The target was a TF-B3 domain-containing protein from Malvaceae, possibly a single domain of it: MASFTKELSEVDAKKQMAIPSNFVEHLPSHGGGNTIYLPVVDVDGKVWRFGYYTRSGENSQYPKPVFQGDWHQFVKAKKLVAGDQIIFRIERDAAGHERYTIAAQKPTKLFGHVLDWGKEF

The starting binder was a nanobody (VHH): EVQLVESGGGLVKPGGSLRLSCAASGFTVSNYHLAWFRQAPGKEREFVSKILTSGSTFYADSVKGRFTISRDNAKNSLYLQMNSLRAEDTAVYYCARQVPGEVYLDYIWGQGTLVTVSS

Predicted complex (target, then binder):
């Protein structure tokens, strides 16, 4: 079971979310294009179509993949900002089928430091 | 139309070797992550090996060191070199391309090729 947790940067929250490079092997290939759309299910069961985009750069051995597309609407719907956290998972359901899921968390802060992360939403 | 057609299966003695081929049509193999799966009688289909667009390869523990996945972009084909075959390798072998489904990860499958390892 693969997952990543990421505290959102300004760019992640406002533009496009950078995907950790070590997670790319768990995502489908682009098929020669730059963008494919992944079904991603949130904690409420809503299916989002995240645009999984990889810009072909000068160094194709180290691509810089991002989520875009419905990512922007997810951020708006969940009222996420820089400093909030997401958890992106590959989950196997009771029937044995795999899917992508996403949850968000708000920080609990004291004197500017994160003490804990809130409930997944 | 996307198609995957496996070939090269057959009967082989334990310790022997076999090379499976998968001819792809309707897409360019170098643009996709591709995999081999197998299904023994009465069992669930199981992962054998995959090759990423980058060329990185991955293997199930049960075949590591014995099987080698490769691709030939000029022939638009995927291969599985199987060495040191054992009775437990007996299965129908499938070539597969992963695709995103509506909610779940999905696959495009070939028809399969039977490998029988027997004395």
């Amino acid at each position: 079971m693969a997952s990543f947790t990421k505290e959102l940067s300004e760019v992640d929250a406002k533009k496009q979310m950078a995907i950790p490079s070590n997670f790319v092997e768990h995502l489908p290939s682009h098929g020669g294009g730059n963008t494919i759309y992944l079904p991603v299910v949130d904690v409420d069961g809503k299916v989002w179509r995240f645009g999984y985009y990889t810009r072909s750069g000068e160094n194709s051995q180290y691509p810089k993949p991002v989520f875009q597309g419905d990512w922007h609407q997810f951020v708006k719907a969940k009222k996420l900002v820089a400093g909030d956290q997401i958890i992106f998972r590959i989950e196997r359901d009771a029937a044995g089928h795999e899917r992508y899921t996403i949850a968000a968390q708000k920080p609990t802060k004291l004197f500017g430091h994160v003490l804990d992360w809130g409930k997944e939403f | 139309e996307v198609q995957l057609v496996e070939s090269g299966g057959g009967l082989v003695k334990p310790g022997g070797s076999l090379r499976l081929s998968c001819a792809a049509s309707g897409f360019t193999v170098s643009n996709y992550h591709l995999a081999w799966f197998r299904q023994a009688p009465g069992k669930e289909r199981e992962f054998v090996s995959k090759i990423l667009t980058s060329g990185s390869t991955f293997y199930a523990d049960s075949v590591k060191g014995r099987f080698t996945i490769s691709r030939d972009n000029a022939k638009n084909s995927l291969y599985l070199q199987m060495n040191s075959l054992r009775a437990e390798d007996t299965a129908v072998y499938y070539c597969a391309r992963q695709v995103p489904g509506e909610v779940y990860l999905d696959y495009i499958w070939g028809q399969g090729t039977l490998v029988t390892v027997s004395s």

The site comprised a helix and loop spanning target Glu25 to Ser29 and neighbouring strands that included Pro39, Arg49 and Glu98. The starting binder met the helix and loop through CDR1 and CDR2, and the strands through CDR3. Residues were numbered sequentially along each chain, not by an antibody scheme. All structures and binding changes were computational predictions, not observations. Each variant was made by editing the best binder so far, termed the template.

The first variant changed leucine 105 to tyrosine in CDR3. The leucine formed a backbone-to-backbone hydrogen bond with target Glu98 and lay against target Glu98 and Tyr100. After this edit, the binder showed a large loss in predicted affinity relative to the template. It could not be placed reliably on the target, possibly because the larger ring did not fit beside the paired backbones.

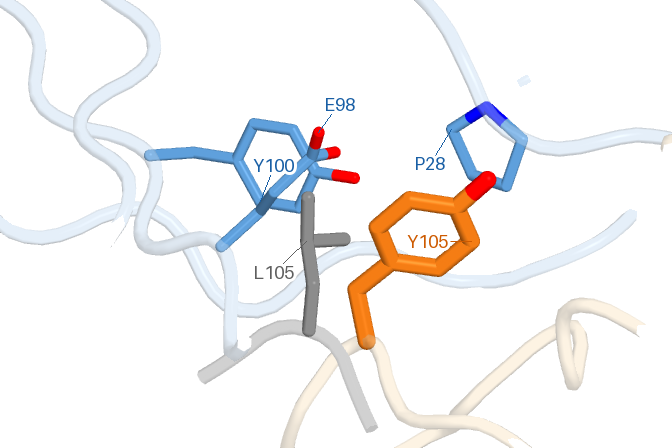
Leucine 105 (old side chain, gray) to tyrosine (new, orange), with target Pro28, Glu98 and Tyr100 in blue. Throughout, dashed lines are the polar contacts of just the one model drawn; only those that persist from model to model count as bonds in the text.

Two CDR3 edits were combined, glycine 101 to aspartate and glutamate 102 to aspartate. The glycine grazed target Pro39 and Arg49, and the glutamate made a backbone hydrogen bond to that arginine. Swapped into the template, the pair impaired predicted binding. No dependable pose emerged, and the effects of the two edits could not be separated.

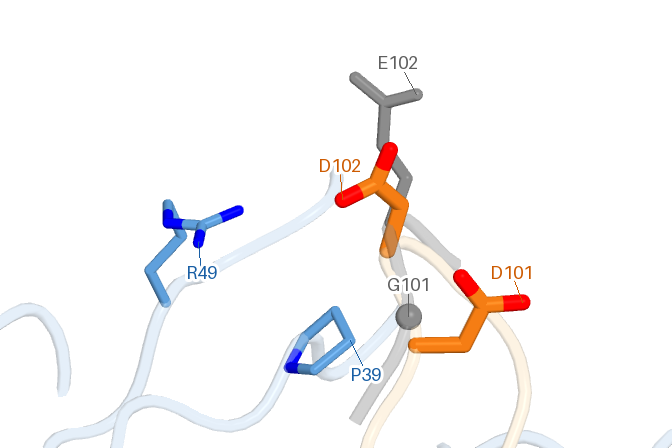
Glycine 101 to aspartate and glutamate 102 to aspartate, with target Pro39 and Arg49.

Phenylalanine 58 to glutamate in CDR2 was paired with valine 103 to isoleucine in CDR3. The phenylalanine only brushed target Glu25, and the valine sat loosely near target Pro39, Val41, Val47 and Arg99. All told, this variant was predicted to bind more strongly, and it became the template. Binder Glu58 formed a salt bridge with target Arg92, despite lying near the like charge of target Glu98, and binder Ile103 packed against target Val47. Binder His33 and Phe37 gained contact with target Leu27 and Gly96, respectively, while binder Lys50 came near the similarly charged target Arg92. The new charge pair, the fuller packing or both may have helped.

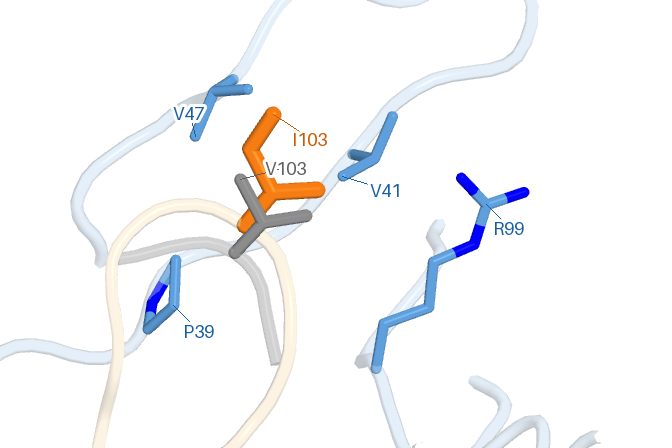
Valine 103 to isoleucine, with target Pro39, Val41, Val47 and Arg99.

Glycine 101 to isoleucine put a branched side chain at a CDR3 position that only skimmed target Pro39 and Arg49. After the edit, computed affinity fell below that of the template. The binding pose was uncertain. Glycine permits backbone angles that other residues disfavor, and the loop may have needed that freedom.

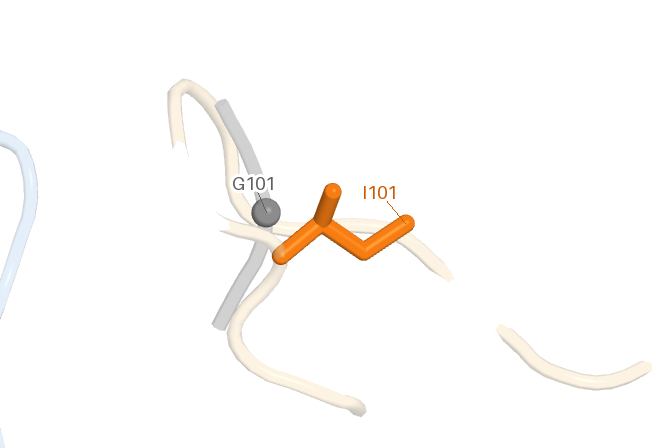
Glycine 101 to isoleucine, with no target residue close enough to draw.

Tyrosine 104 to arginine replaced a CDR3 ring that rested against target His97, Glu98 and Arg99. Introduced into the template, the edit boosted predicted binding and was carried forward. The arginine packed against target Arg99, while binder Glu102 lost a salt bridge to target Arg49 and binder Ile103 lost its packing with target Val47. These contacts did not explain the gain, although a positive charge might have suited the nearby acidic target residues Asp93 and Glu98.

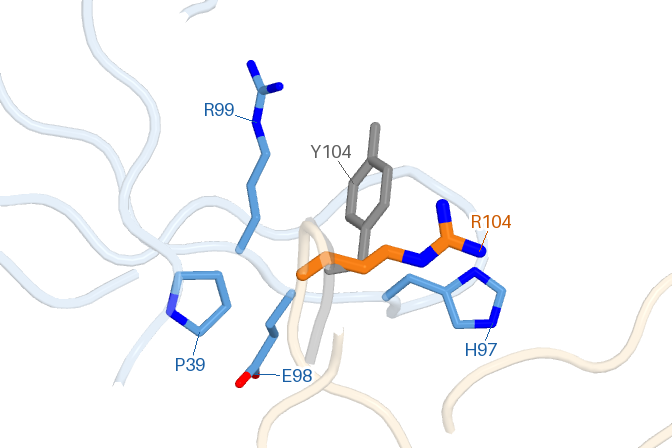
Tyrosine 104 to arginine, with target Pro39, His97, Glu98 and Arg99.

In CDR1, histidine 33 to asparagine altered a residue that hydrogen-bonded to the backbone of target Glu25 and Leu27 and lay against target His26 and Leu27. Overall, the variant was predicted to bind more weakly. The asparagine made only glancing contact with those residues, although binder Tyr32 gained packing with target Ser29. The smaller side chain probably could not reach the histidine's hydrogen-bonding partners.

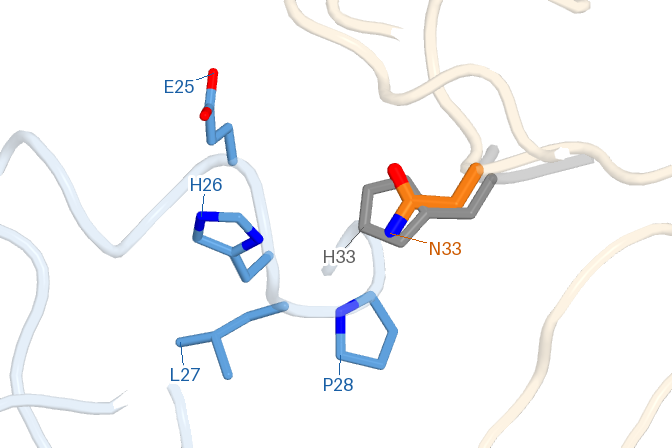
Histidine 33 to asparagine, with target Glu25, His26, Leu27 and Pro28.

Aspartate 106 to glutamate lengthened a CDR3 side chain that had no persistent contact with the target. After this edit, the binder gained predicted affinity and became the template. The glutamate likewise found no stable partner, and binder His33 lost its packing with target Leu27, so the contacts left the improvement unexplained.

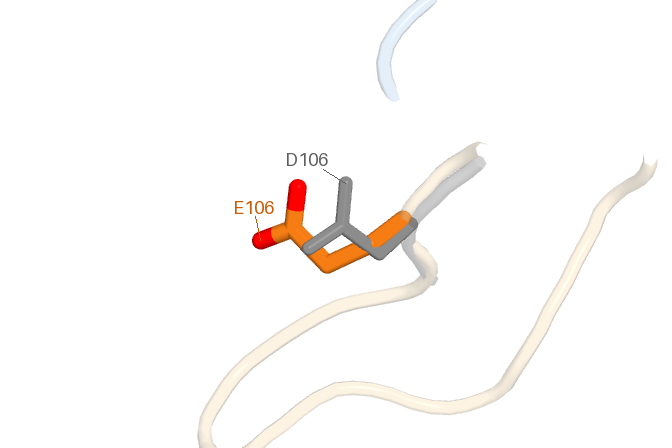
Aspartate 106 to glutamate, with no target residue near enough to show.

Leucine 105 to histidine exchanged the CDR3 residue that paired with the backbone of target Glu98 and nestled against target Glu98 and Tyr100. Placed in the template, it severely impaired modelled binding. As with tyrosine, no reliable pose was obtained. Both results suggested that this spot suited an aliphatic side chain better than a flat, more polar ring.

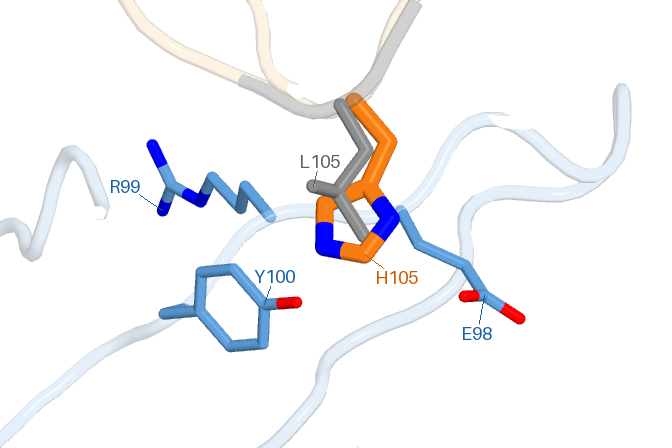
Leucine 105 to histidine, with target Glu98, Arg99 and Tyr100.

Glycine 101 to methionine added a long, flexible side chain where CDR3 lightly touched target Pro39. All told, this variant was predicted to bind far more weakly. The methionine did no more than graze the same proline, and binder Leu52 gained contact with target His26. Neither accounted for the loss, but every replacement of this glycine was consistent with a need for its small size or backbone freedom.

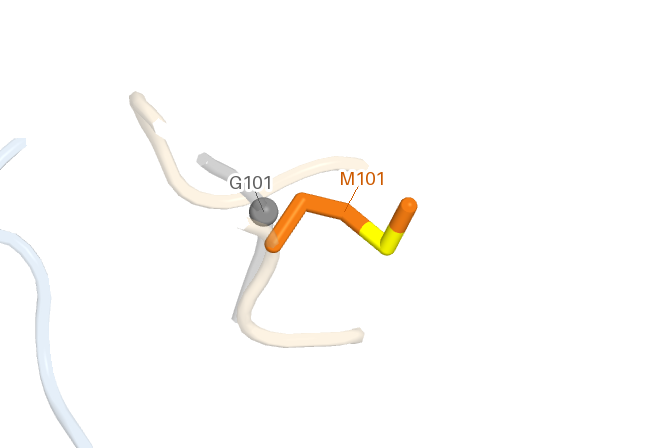
Glycine 101 to methionine, with no target residue within drawing distance.

Glutamate 58 to arginine reversed the charge of the CDR2 residue that formed a salt bridge with target Arg92 and lay near target Glu98. After the edit, the binder lost predicted affinity relative to the template. The new arginine sat close to target Arg92, and binder His33 no longer packed against target His26. Turning an attraction into a repulsion was the likely cause.

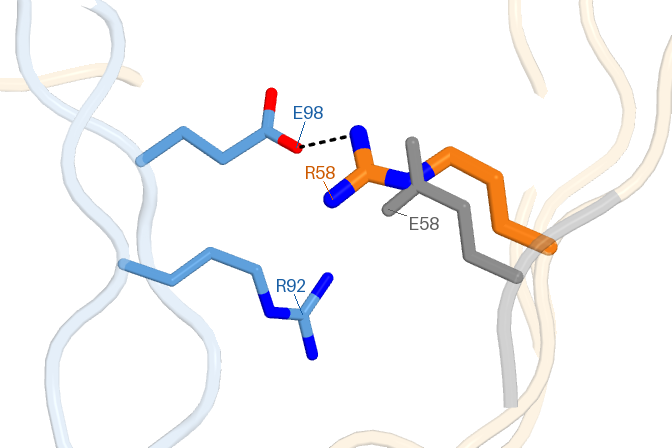
Glutamate 58 to arginine, with target Arg92 and Glu98.

Lysine 50 to tyrosine and serine 54 to lysine were made together in CDR2. The original lysine formed a salt bridge with target Glu98, while the serine touched and hydrogen-bonded to target Glu25. Swapped into the template, these edits greatly weakened predicted binding. The complex could not be modelled with confidence. Either polar contact may have been disrupted, and neither edit could be blamed alone.

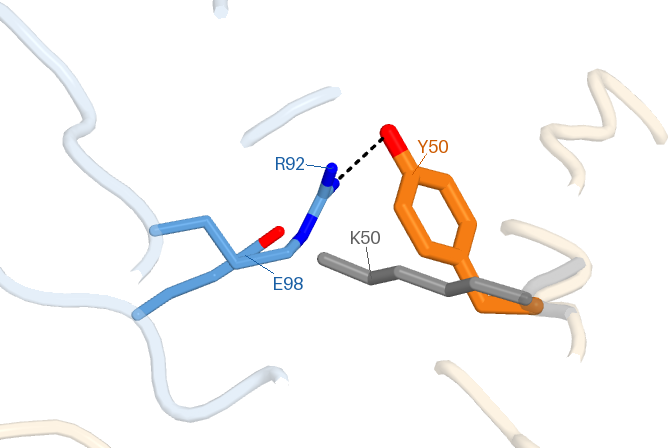
Lysine 50 to tyrosine, with target Arg92 and Glu98.

Serine 56 to asparagine changed another CDR2 residue that hydrogen-bonded to target Glu25. On balance, the variant was predicted to bind about as well as the template, which was retained. The asparagine kept the hydrogen bond, suggesting that either small polar side chain could serve.

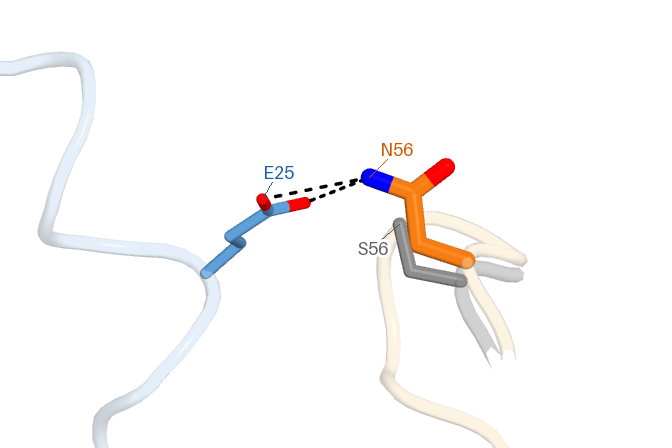
Serine 56 to asparagine, with target Glu25.

Lysine 50 to isoleucine put a nonpolar residue in place of the CDR2 salt-bridge partner of target Glu98. After this edit, predicted affinity dropped sharply. The isoleucine merely brushed target Arg92, the salt bridge was gone, and binder His33 lost its packing with target His26. The lysine's charge probably mattered both for attracting target Glu98 and for offsetting the closeness of binder Glu58 to it.

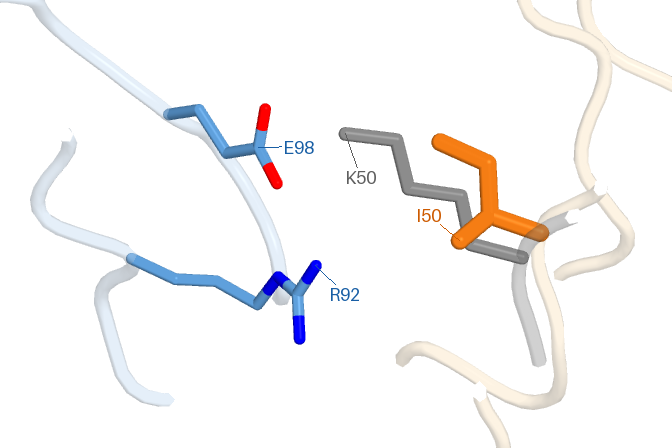
Lysine 50 to isoleucine, with target Arg92 and Glu98.

Proline 100 to isoleucine altered a CDR3 residue in loose contact with target Pro28, Ile36, Tyr37, Leu38 and Pro39. Introduced into the template, the edit greatly boosted predicted binding and was carried forward. The isoleucine packed against target Pro28 and Pro39, although binder His33 ceased to pack against target His26. Its branched hydrocarbon side chain probably filled this largely nonpolar patch better than the compact proline ring had.

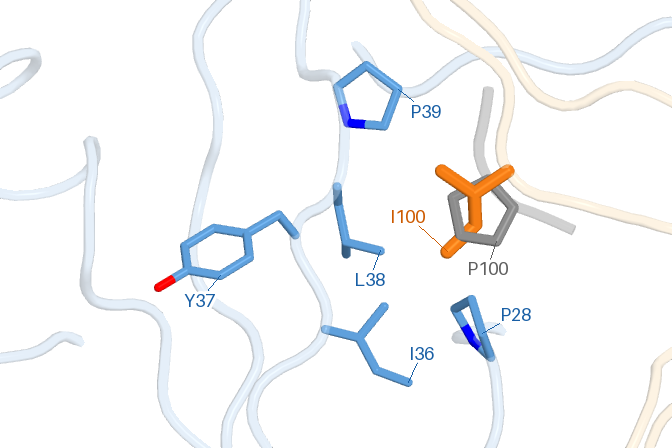
Proline 100 to isoleucine, with target Pro28, Ile36, Tyr37, Leu38 and Pro39.

Tyrosine 107 to leucine replaced a CDR3 ring that lay against target His97. All told, the variant was predicted to bind more weakly. The leucine still contacted that histidine, so the difference may have lain in the kind of contact, with an aromatic ring making the better partner for the imidazole.

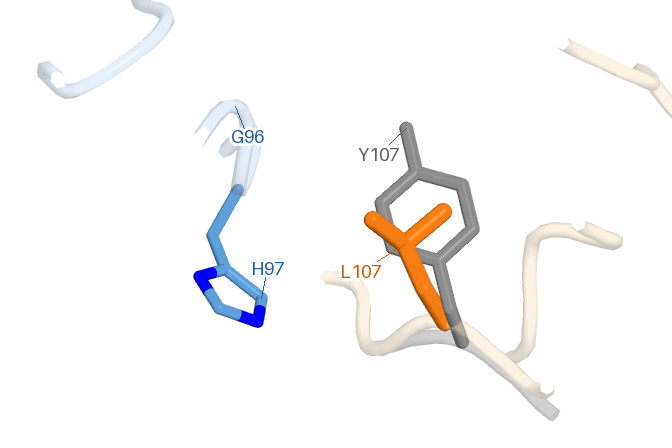
Tyrosine 107 to leucine, with target Gly96 and His97.

Isoleucine 100 to threonine was combined with tyrosine 107 to serine in CDR3. The isoleucine rested on target Pro28 and Pro39, and the tyrosine on target His97. After these edits, the binder showed a large loss in computed affinity. The threonine kept only the packing with target Pro39, the serine had no lasting contact, and binder Arg104 lost the packing it had by then acquired with target His97. The smaller, polar side chains probably buried less surface, although their separate contributions were unresolved.

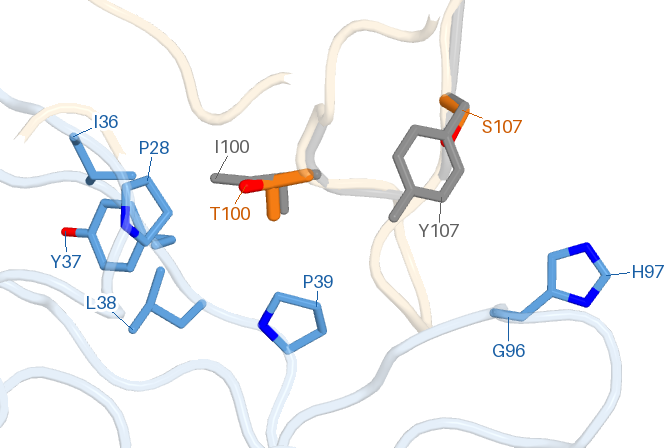
Isoleucine 100 to threonine and tyrosine 107 to serine, with target residues including Pro28, Pro39 and His97.

Isoleucine 100 to phenylalanine enlarged the CDR3 side chain lying against target Pro28 and Pro39. Swapped into the template, it severely impaired predicted binding. No trustworthy pose resulted, perhaps because the rigid ring was too bulky for a space that accommodated isoleucine.

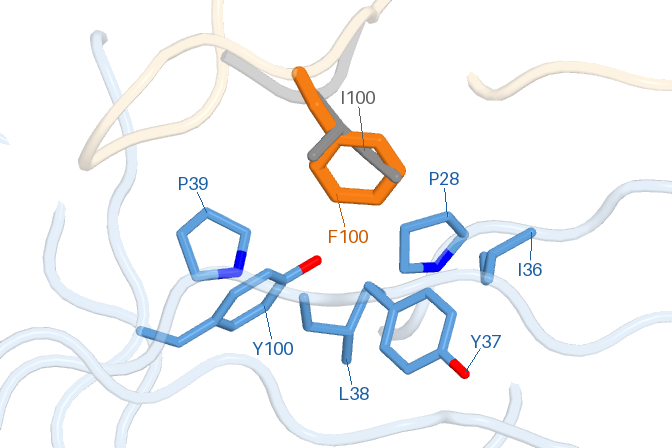
Isoleucine 100 to phenylalanine, with target Pro28, Ile36 to Pro39, and Tyr100.

Asparagine 31 to serine shortened a CDR1 residue that scarcely touched target Ser29. Overall, predicted binding was essentially unchanged, and the edit was not kept. The serine made the same marginal contact, as would be expected at the rim of an interface.

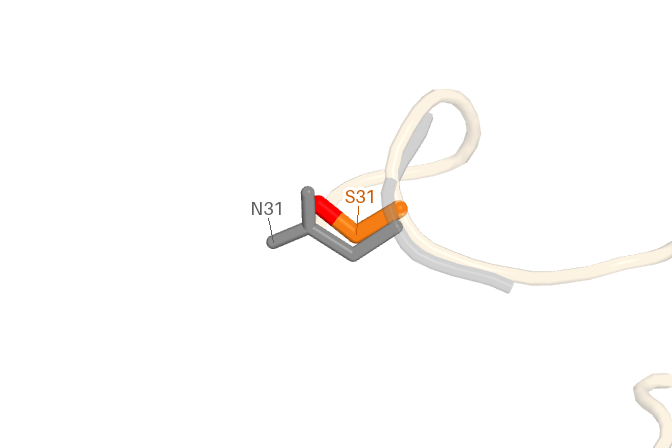
Asparagine 31 to serine, with no target residue close enough to draw.

Threonine 53 to serine removed a methyl group from a CDR2 residue that also grazed target Ser29. After this edit, predicted affinity was about level with that of the template, which was retained. The light contact persisted, suggesting that the methyl group contributed little.

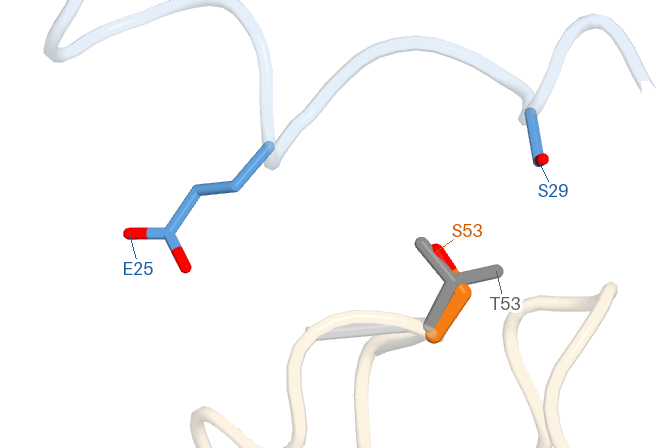
Threonine 53 to serine, with target Glu25 and Ser29.

The best design carried phenylalanine 58 to glutamate, proline 100 to isoleucine, valine 103 to isoleucine, tyrosine 104 to arginine and aspartate 106 to glutamate. It was predicted to bind far more strongly than the starting binder, with a confidently modelled interface.

Its sequence was: EVQLVESGGGLVKPGGSLRLSCAASGFTVSNYHLAWFRQAPGKEREFVSKILTSGSTEYADSVKGRFTISRDNAKNSLYLQMNSLRAEDTAVYYCARQVIGEIRLEYIWGQGTLVTVSS

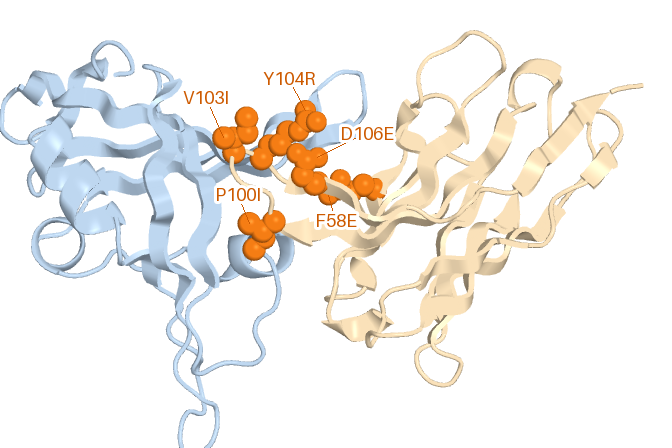
The whole final complex, with the target pale blue, the binder pale orange and side chains that differed from the start as orange spheres.

Taken together, the predictions favored a CDR3 with medium-sized aliphatic side chains at positions 100 and 105. Binder Ile100 lay against target Pro28 and Pro39, while binder Leu105 met target Tyr100 and paired with the backbone of target Glu98. Arginine was preferred to tyrosine at binder position 104, where in the final model it formed a salt bridge with target Asp93 and packed against target His97 and Arg99. Binder Tyr107 was favored beside target His97, as were glycine at 101 and, for unclear reasons, glutamate at 106. Binder Ile103 contacted target Val47, although its benefit was never isolated, and framework Phe37 and Phe47 rested on target Gly96 and Arg92, respectively.

In the other loops, the predictions favored polar complementarity: binder Lys50 opposite target Glu98, binder Glu58 opposite target Arg92, and binder His33 reaching the backbone of target Glu25 and Leu27. Binder Ser54 and Ser56 hydrogen-bonded to target Glu25, and conservative edits at binder positions 31, 53 and 56 were tolerated. The predictions argued against aromatic rings at binder positions 100 and 105, added side chains at 101, loss of the positive charge at 50, charge reversal at 58, and replacement of the rings at 33 and 107 with smaller side chains.